# Substitutions in an antibody Fv against rubrerythrin

The target is rubrerythrin from Bacillota: MNDCASYYTGLPARLLEYIADETSDSLYYQELARAARDPRTRELLLEFARDEAGHATNFRQSYRQITGMEAPLQKLQPPQVPDYCEAIKERIIAESGDLVKYGEESVCAPERELKDLFYLTSLVEGKHGLRLTTMLCGVR

The starting Fv, with heavy chain (HC) and light chain (LC) each numbered sequentially, is: VH: EVQLVESGGGLVQPGGSLRLSCAASEFDVEDYIMSWVRQAPGKGLEWVSVIFVAGNTYYADSVKGRFTISRDSSKNTLYLQMNSLRAEDTAVYYCARNTIYSRLEYWGQGTLVTVSS VL: DIQMTQPPSPLFASVGDRVTITCRASQSIGNYLAWYQQKPGKAPKLLIYKASTLHSGVPSRFSGSGSETEFTLTISSLQPDDFATYYCQQSYSHRLTFGQGTKVEIK

Predicted starting complex, target first:
Amino acid sequence: MNDCASYYTGLPARLLEYIADETSDSLYYQELARAARDPRTRELLLEFARDEAGHATNFRQSYRQITGMEAPLQKLQPPQVPDYCEAIKERIIAESGDLVKYGEESVCAPERELKDLFYLTSLVEGKHGLRLTTMLCGVR
Amino acid sequence: EVQLVESGGGLVQPGGSLRLSCAASEFDVEDYIMSWVRQAPGKGLEWVSVIFVAGNTYYADSVKGRFTISRDSSKNTLYLQMNSLRAEDTAVYYCARNTIYSRLEYWGQGTLVTVSS
Amino acid sequence: DIQMTQPPSPLFASVGDRVTITCRASQSIGNYLAWYQQKPGKAPKLLIYKASTLHSGVPSRFSGSGSETEFTLTISSLQPDDFATYYCQQSYSHRLTFGQGTKVEIK
Repeated sequence: MNDCASYYTGLPARLLEYIADETSDSLYYQELARAARDPRTRELLLEFARDEAGHATNFRQSYRQITGMEAPLQKLQPPQVPDYCEAIKERIIAESGDLVKYGEESVCAPERELKDLFYLTSLVEGKHGLRLTTMLCGVR
Repeated sequence: EVQLVESGGGLVQPGGSLRLSCAASEFDVEDYIMSWVRQAPGKGLEWVSVIFVAGNTYYADSVKGRFTISRDSSKNTLYLQMNSLRAEDTAVYYCARNTIYSRLEYWGQGTLVTVSS
Repeated sequence: DIQMTQPPSPLFASVGDRVTITCRASQSIGNYLAWYQQKPGKAPKLLIYKASTLHSGVPSRFSGSGSETEFTLTISSLQPDDFATYYCQQSYSHRLTFGQGTKVEIK
């Protein structure tokens, strides 16, 4: 491990952040789907919401395995979803950021199960980013 | 390669105390989940205790209140303090490193504790 | 605690036999199950994790299956080196528990 020393010491705190982020993103996509302009876009955004909720569940399971304790419940602010077009642009940026964030976690993780978890999560976030580009206003 | 070497076993009378050590190499004990597992002669495996990275600990009901798991990062060593020993504590004691999904990938060779009057 | 139940020992078999060893969990544990092999006087050795994934260096004649509460370790063609005791272990809970072990002995 290069600059990944003491990886497990800091991981629980990062997992709590990731659980909150993924839960909030799931709620965000649910709300954005309400504003979707056609049924196919709505179904894709609802799929993204389920994917994000699944990531939160997987991270809660990892938190429990790593710490021996359940992740504490977190108070989340309701998502603030702007204009549909602006929301899509914001999500593209956020999802591409998450692609890198979880990809870096995968590189540092010492054990295969955790590498795979972060790697696959990273891939899904990147896929969301690409699919969101098909939803940009003025193109479709 | 990861190595775990237990020591400190021996013969002890009921009610006595003993401290087992597990010297680790190629990793820092503070950064990993570590367990003690025991095996009475001719019997199966029994989990004894675990220490998590944050320092929280858990024990099998059969040893709770009598045994204490701990670690010393400066010596890179895991410990099991065993107090109020009983005949049923007679076993080979293994230390092991848990994966984050609680399988025991690395084991020491074990140290024998015999509790006998 | 999650109780893990294996069939009583011993299980008698001959070289070349297909051997199956079952393990039942007292509650659903998903796929958080590991199998260990132990020979007399030696530490246990991890064979299979996540119910069906072979640990590095384990011969392909070993396989695992099952989920939730019912699990099986299979040795497709028993070799002389495979006479040993086999333990299942749930890794769902921080309070790890093992099955009682199933010893495979020569018939």

All structures and effects on binding described here are computed, not measured.

## The CDR loops at target residues 62–68 and 111–114

The first step combines HC I100T with LC Y92D and is predicted to be neutral. In CDR-H3, threonine keeps the isoleucine's packing against target Y8, I66, E111 and L114 and its backbone hydrogen bond to E111, while adding a further hydrogen bond to that glutamate. In CDR-L3, aspartate replaces the tyrosine's packing against target R64 with a salt bridge. These polar contacts may only repay the cost of shedding water, and the starting design is retained.

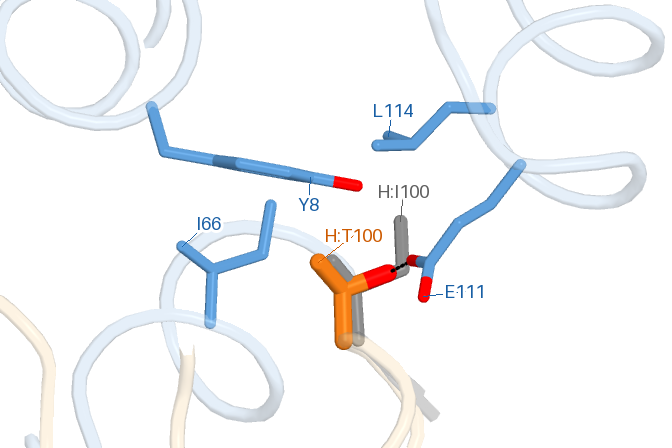
HC I100T beside target Y8, I66, E111 and L114, with the old side chain gray, the new one orange and target residues blue. Only one of the repeated predictions is pictured each time, with dashes for its possible hydrogen bonds; a bond that most other predictions lack is treated as absent in the text.

With HC F52L and LC S91G, the Fv is expected to be a much weaker binder than the starting design. The CDR-H2 phenylalanine lies across target I66, T67 and G68, and the backbone of LC S91 hydrogen-bonds to target Q65. The variant cannot be placed reliably on the target, so its contacts are unknown. Leucine may cover this stretch less well than a flat ring, or glycine may loosen CDR-L3.

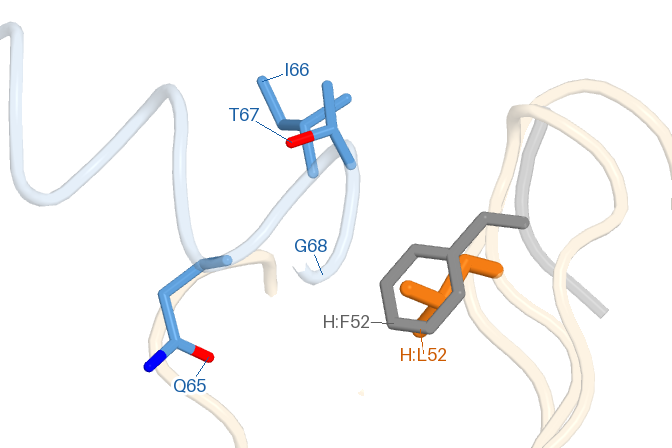
HC F52L with target Q65, I66, T67 and G68.

Pairing HC Y101R with LC Y92A is predicted to be strongly deleterious. HC Y101 originally hydrogen-bonds to target S62 and rests against Q65 and E113, while LC Y92 leans on target R64. Arginine could in principle pair with target E113, but no dependable complex emerges to support this. Losing aromatic surface from both loops is a plausible cause.

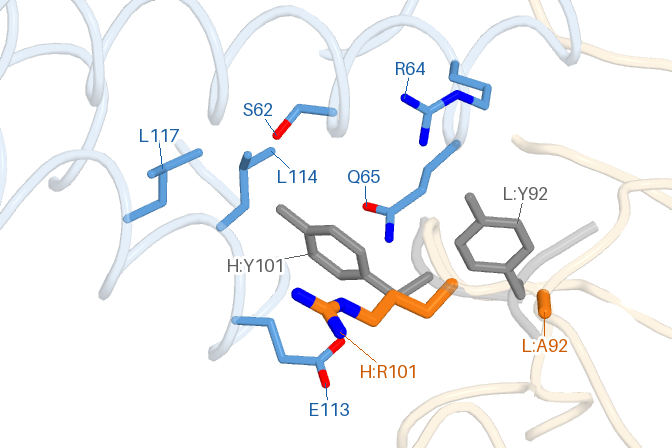
HC Y101R and LC Y92A with target S62, R64, Q65, E113, L114 and L117.

Predicted affinity decreases when HC T99P is introduced with LC Y49V. In the starting design, HC T99 contacts target E111, and the framework residue LC Y49 contacts target E113. The new binding geometry is uncertain. Proline could distort CDR-H3, and valine may be too short to reach the target.

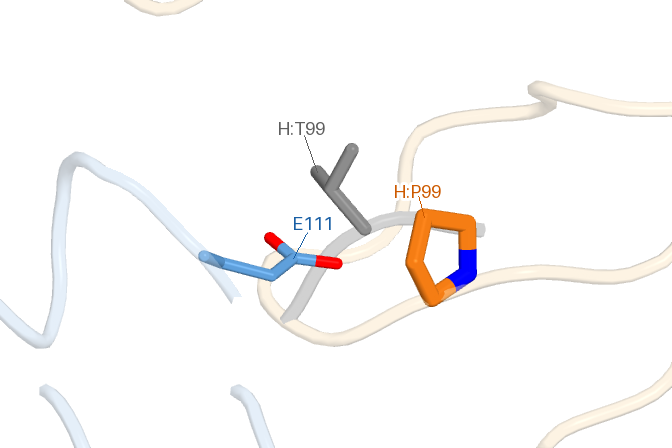
HC T99P with target E111.

The next step, HC D31Y with LC S91Y, gives a poorer predicted binder. The CDR-H1 aspartate sits against target S6 and hydrogen-bonds to T9, and LC S91 lies close to target Q65. Either site may lack room for a tyrosine, although the modelled complex is too uncertain to show this.

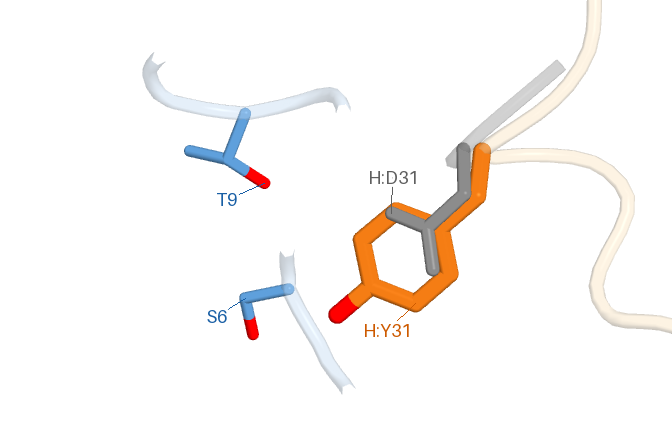
HC D31Y with target S6 and T9.

HC R103H together with LC Y92F makes the Fv far less likely to bind, by the model. Histidine, shorter and mostly uncharged, is a poor replacement for an arginine that forms a salt bridge with target E113. Phenylalanine removes only the hydroxyl from the ring beside target R64. Without a trustworthy structure, the contacts do not explain so large a decline, and it cannot be assigned to the salt bridge. The starting Fv remains the best design so far.

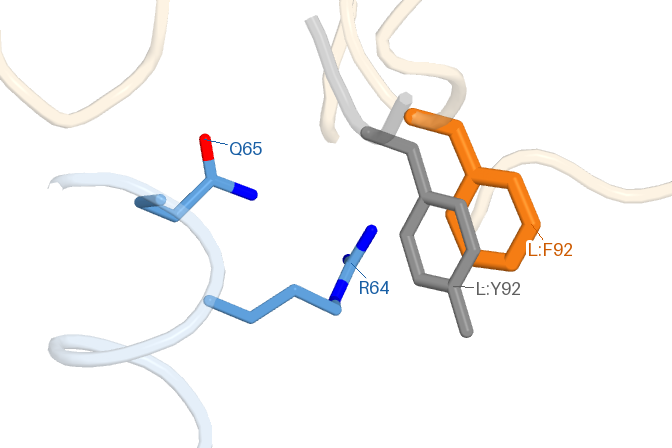
LC Y92F with target R64 and Q65.

## CDR-L3 at target G68 and CDR-H3 at target E113

LC H94F and LC L96F together give a much better predicted binder. The histidine at LC 94 packs only against target G68, whereas phenylalanine also reaches R64, whose long aliphatic stem suits a nonpolar ring. LC 96 makes no consistent target contact before or after, so any contribution from it is probably indirect.

Elsewhere, HC D31 gains packing against target Y8 and hydrogen bonds to the backbone of Y7 and Y8. Hydrogen bonds from HC N56, HC Y101 and LC S91 to target T67, S62 and Q65, respectively, are lost. The benefit may therefore involve a resettling of the whole Fv. Both substitutions are carried forward.

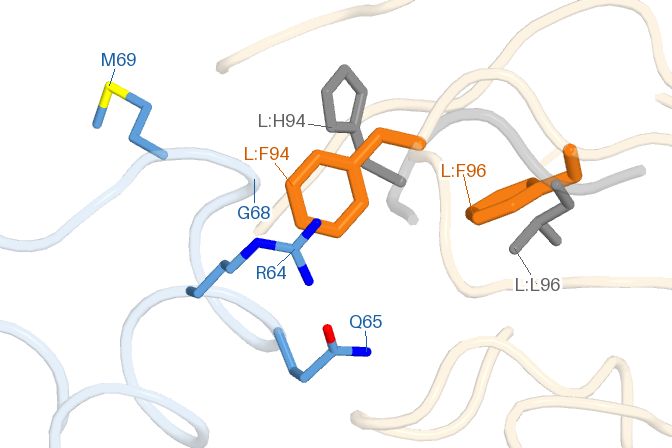
LC H94F and LC L96F with target R64, Q65, G68 and M69.

On this background, predicted affinity increases with HC E30D and HC R103Y. HC 30 only grazes target T9 in either form. At HC 103, tyrosine gives up the salt bridge to target E113 and finds no lasting contact in its place, so that bridge appears dispensable here. LC Y49 also loses a hydrogen bond to target E113. In possible compensation, HC E105 is no longer close to the like charge of target E111, and LC F94 extends its packing to target Q65. This variant becomes the best design so far.

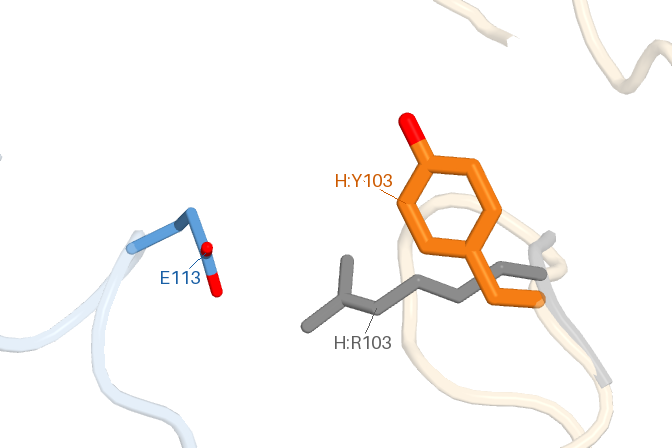
HC R103Y with target E113.

## The heavy-chain loops around target Y8 and I66

HC T99S with HC I100F leaves predicted affinity essentially unchanged. HC 99 is marginal to target E111 as either residue. Phenylalanine at HC 100 keeps the hydrophobic contacts with target Y8, I66 and L114 and the backbone hydrogen bond to E111, but exchanges packing against E111 for S62 and Q65. Its wider reach may be offset by the loss of the LC K50 salt bridge to target E113 and the LC F94 contact with target Q65. Neither substitution is kept.

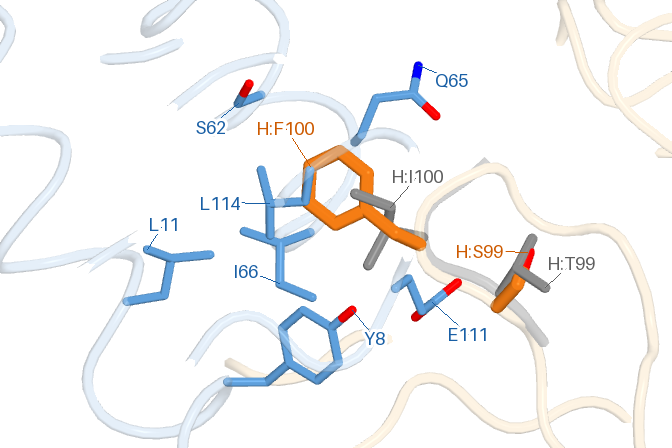
HC I100F and HC T99S with target Y8, L11, S62, Q65, I66, E111 and L114.

Combining HC V53I, HC I100F and LC Y32W yields a far poorer predicted binder. Isoleucine reproduces the valine's contacts with target Y8 and I66, and the CDR-L1 tryptophan trades a hydrogen bond to target Q61 for packing against Q61 and Q65. HC F100 now touches target E113 but misses Y8, and HC D31 loses its hold on target S6 and the backbone of Y7 and Y8. Although HC Y32 and HC A54 gain contacts, the added bulk seems to shift the Fv away from the target's N-terminal segment.

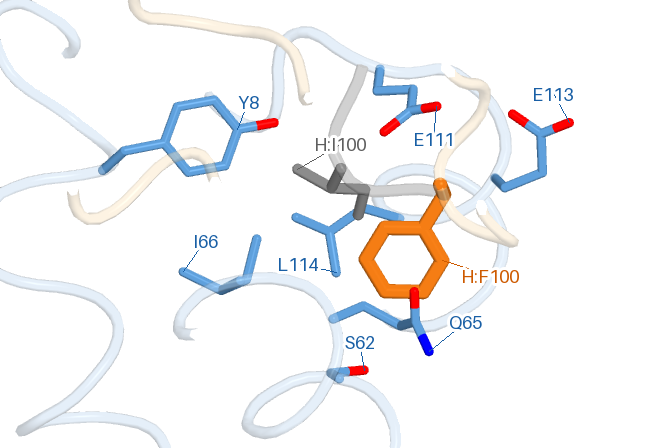
HC I100F with target Y8, S62, Q65, I66, E111, E113 and L114.

When HC I33K accompanies HC I100F, predicted affinity decreases sharply. The isoleucine at HC 33 only brushes target Q65 and I66, whereas lysine packs against Q65 and hydrogen-bonds to its side chain and backbone. However, LC K50 disengages from target E113, HC N56 leaves target M69, and HC E105 again approaches target E111. Because HC F100 makes the same contacts as in the neutral step with HC T99S, lysine is the likelier cause, perhaps because its charge is costly to bury.

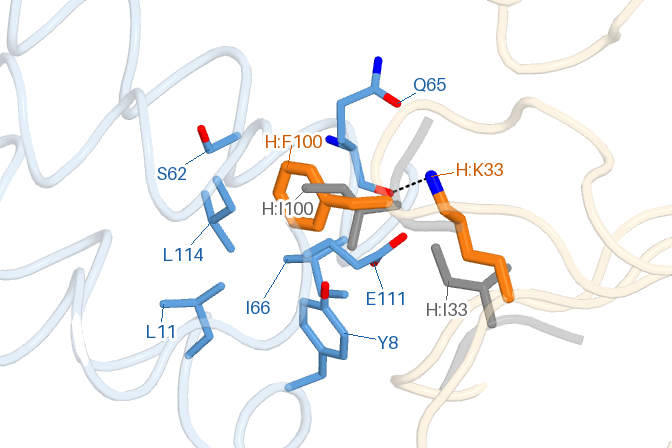
HC I100F and HC I33K with target Y8, L11, S62, Q65, I66, E111 and L114.

A step comprising HC D30E, HC Y32L and HC Y58D is predicted to be highly deleterious. The first substitution restores the starting glutamate at a peripheral site. The others remove the HC Y32 ring from target Y8 and the HC Y58 side chain that covers target G68 and hydrogen-bonds to its backbone. These aromatic losses are the more probable explanation, though the model settles on no reliable arrangement. The best design so far is unchanged.

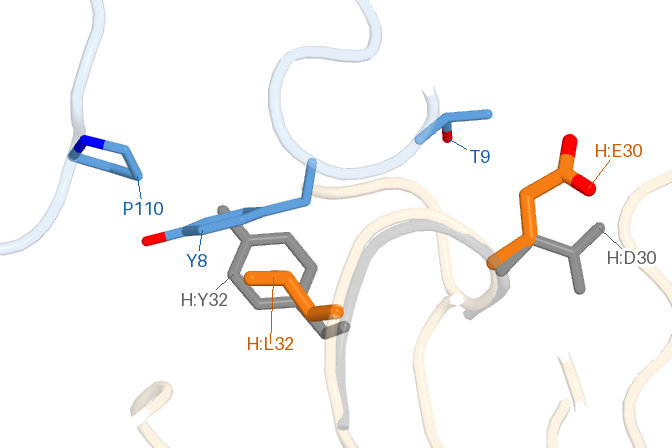
HC Y32L and HC D30E with target Y8, T9 and P110.

With HC Y32W, HC I100F and LC Y92K, the Fv is expected to be a stronger binder. The larger indole at HC 32 retains target Y8 and also spans to P110 and E111. HC F100 again adds target S62 and Q65 while holding Y8, I66 and L114, and LC 92 stays at the fringe of target R64. Since HC I100F brings no predicted gain in its other combinations, the tryptophan, alone or with it, is a plausible source of the benefit, but no variant isolates it. All three substitutions are carried forward.

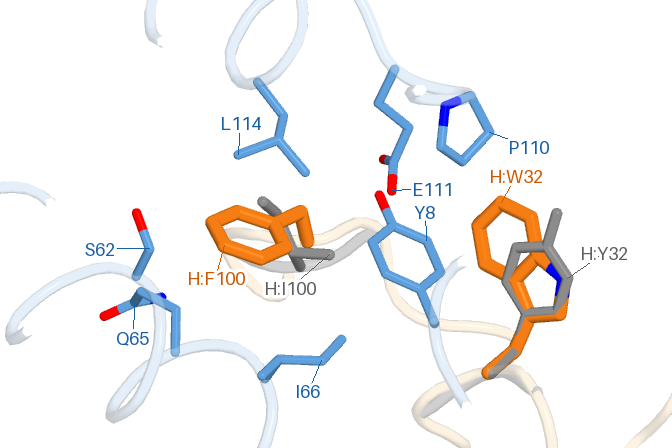
HC I100F and HC Y32W with target Y8, S62, Q65, I66, P110, E111 and L114.

The reversions HC F100I and LC F94H make the design less likely to bind, by the model. Isoleucine regains packing against target E111 but gives up S62 and Q65. Histidine keeps target R64 and G68 and adds a hydrogen bond to the G68 backbone, yet it too loses Q65. This suggests that enclosing target Q65 with nonpolar rings is worth more than the added hydrogen bond, and both phenylalanines stay.

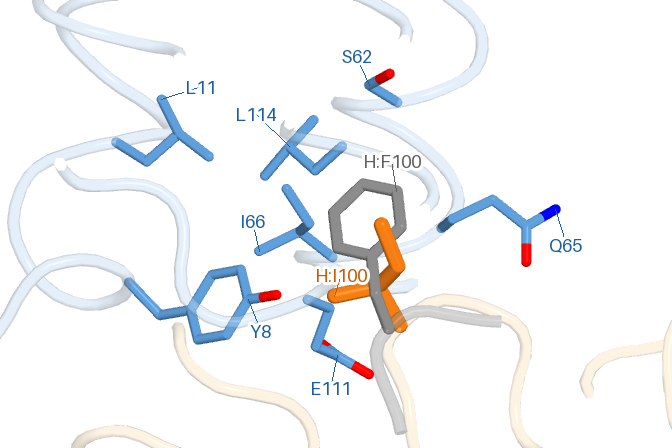
HC F100I with target Y8, L11, S62, Q65, I66, E111 and L114.

## The interface as a whole

The best design overall carries HC E30D, Y32W, I100F and R103Y with LC Y92K, H94F and L96F. It is a far better predicted binder than the starting Fv, and its interface is modelled with confidence.

Its sequence is: VH: EVQLVESGGGLVQPGGSLRLSCAASEFDVDDWIMSWVRQAPGKGLEWVSVIFVAGNTYYADSVKGRFTISRDSSKNTLYLQMNSLRAEDTAVYYCARNTFYSYLEYWGQGTLVTVSS VL: DIQMTQPPSPLFASVGDRVTITCRASQSIGNYLAWYQQKPGKAPKLLIYKASTLHSGVPSRFSGSGSETEFTLTISSLQPDDFATYYCQQSKSFRFTFGQGTKVEIK

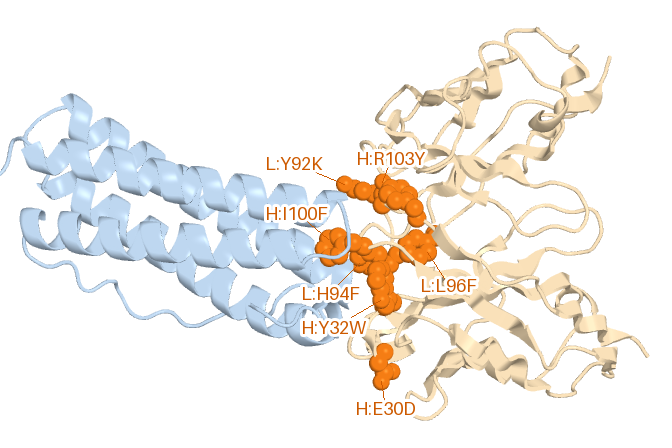
The whole final complex, with the target pale blue, the binder pale orange and side chains that differ from the start as orange spheres.

The predictions favor broad aromatic contact with this target: phenylalanine at HC 100 against target Y8, I66 and L114, tryptophan at HC 32 linking target Y8 to P110 and E111, and HC F52, HC Y58 and LC F94 along target residues 64–68. HC Y101 lies against target Q65 and E113, while the aliphatic HC I33 and HC V53 meet target I66. The favored polar contacts include HC D31 with the backbone of target residues 7–9, LC Y32 with target Q61, and LC K50 with target E113. LC 92 appears to tolerate either charge, and HC 103 need not form a salt bridge.

The predictions disfavor combinations that remove the rings at HC 32, 52, 58 or 101, put lysine at HC 33, or add bulk that displaces HC D31 from the target. Because every step changes several residues, these preferences are inferences about individual positions. Taken together, they favor extending aromatic packing while preserving existing anchors, since a new hydrogen bond or salt bridge does not reliably raise predicted affinity.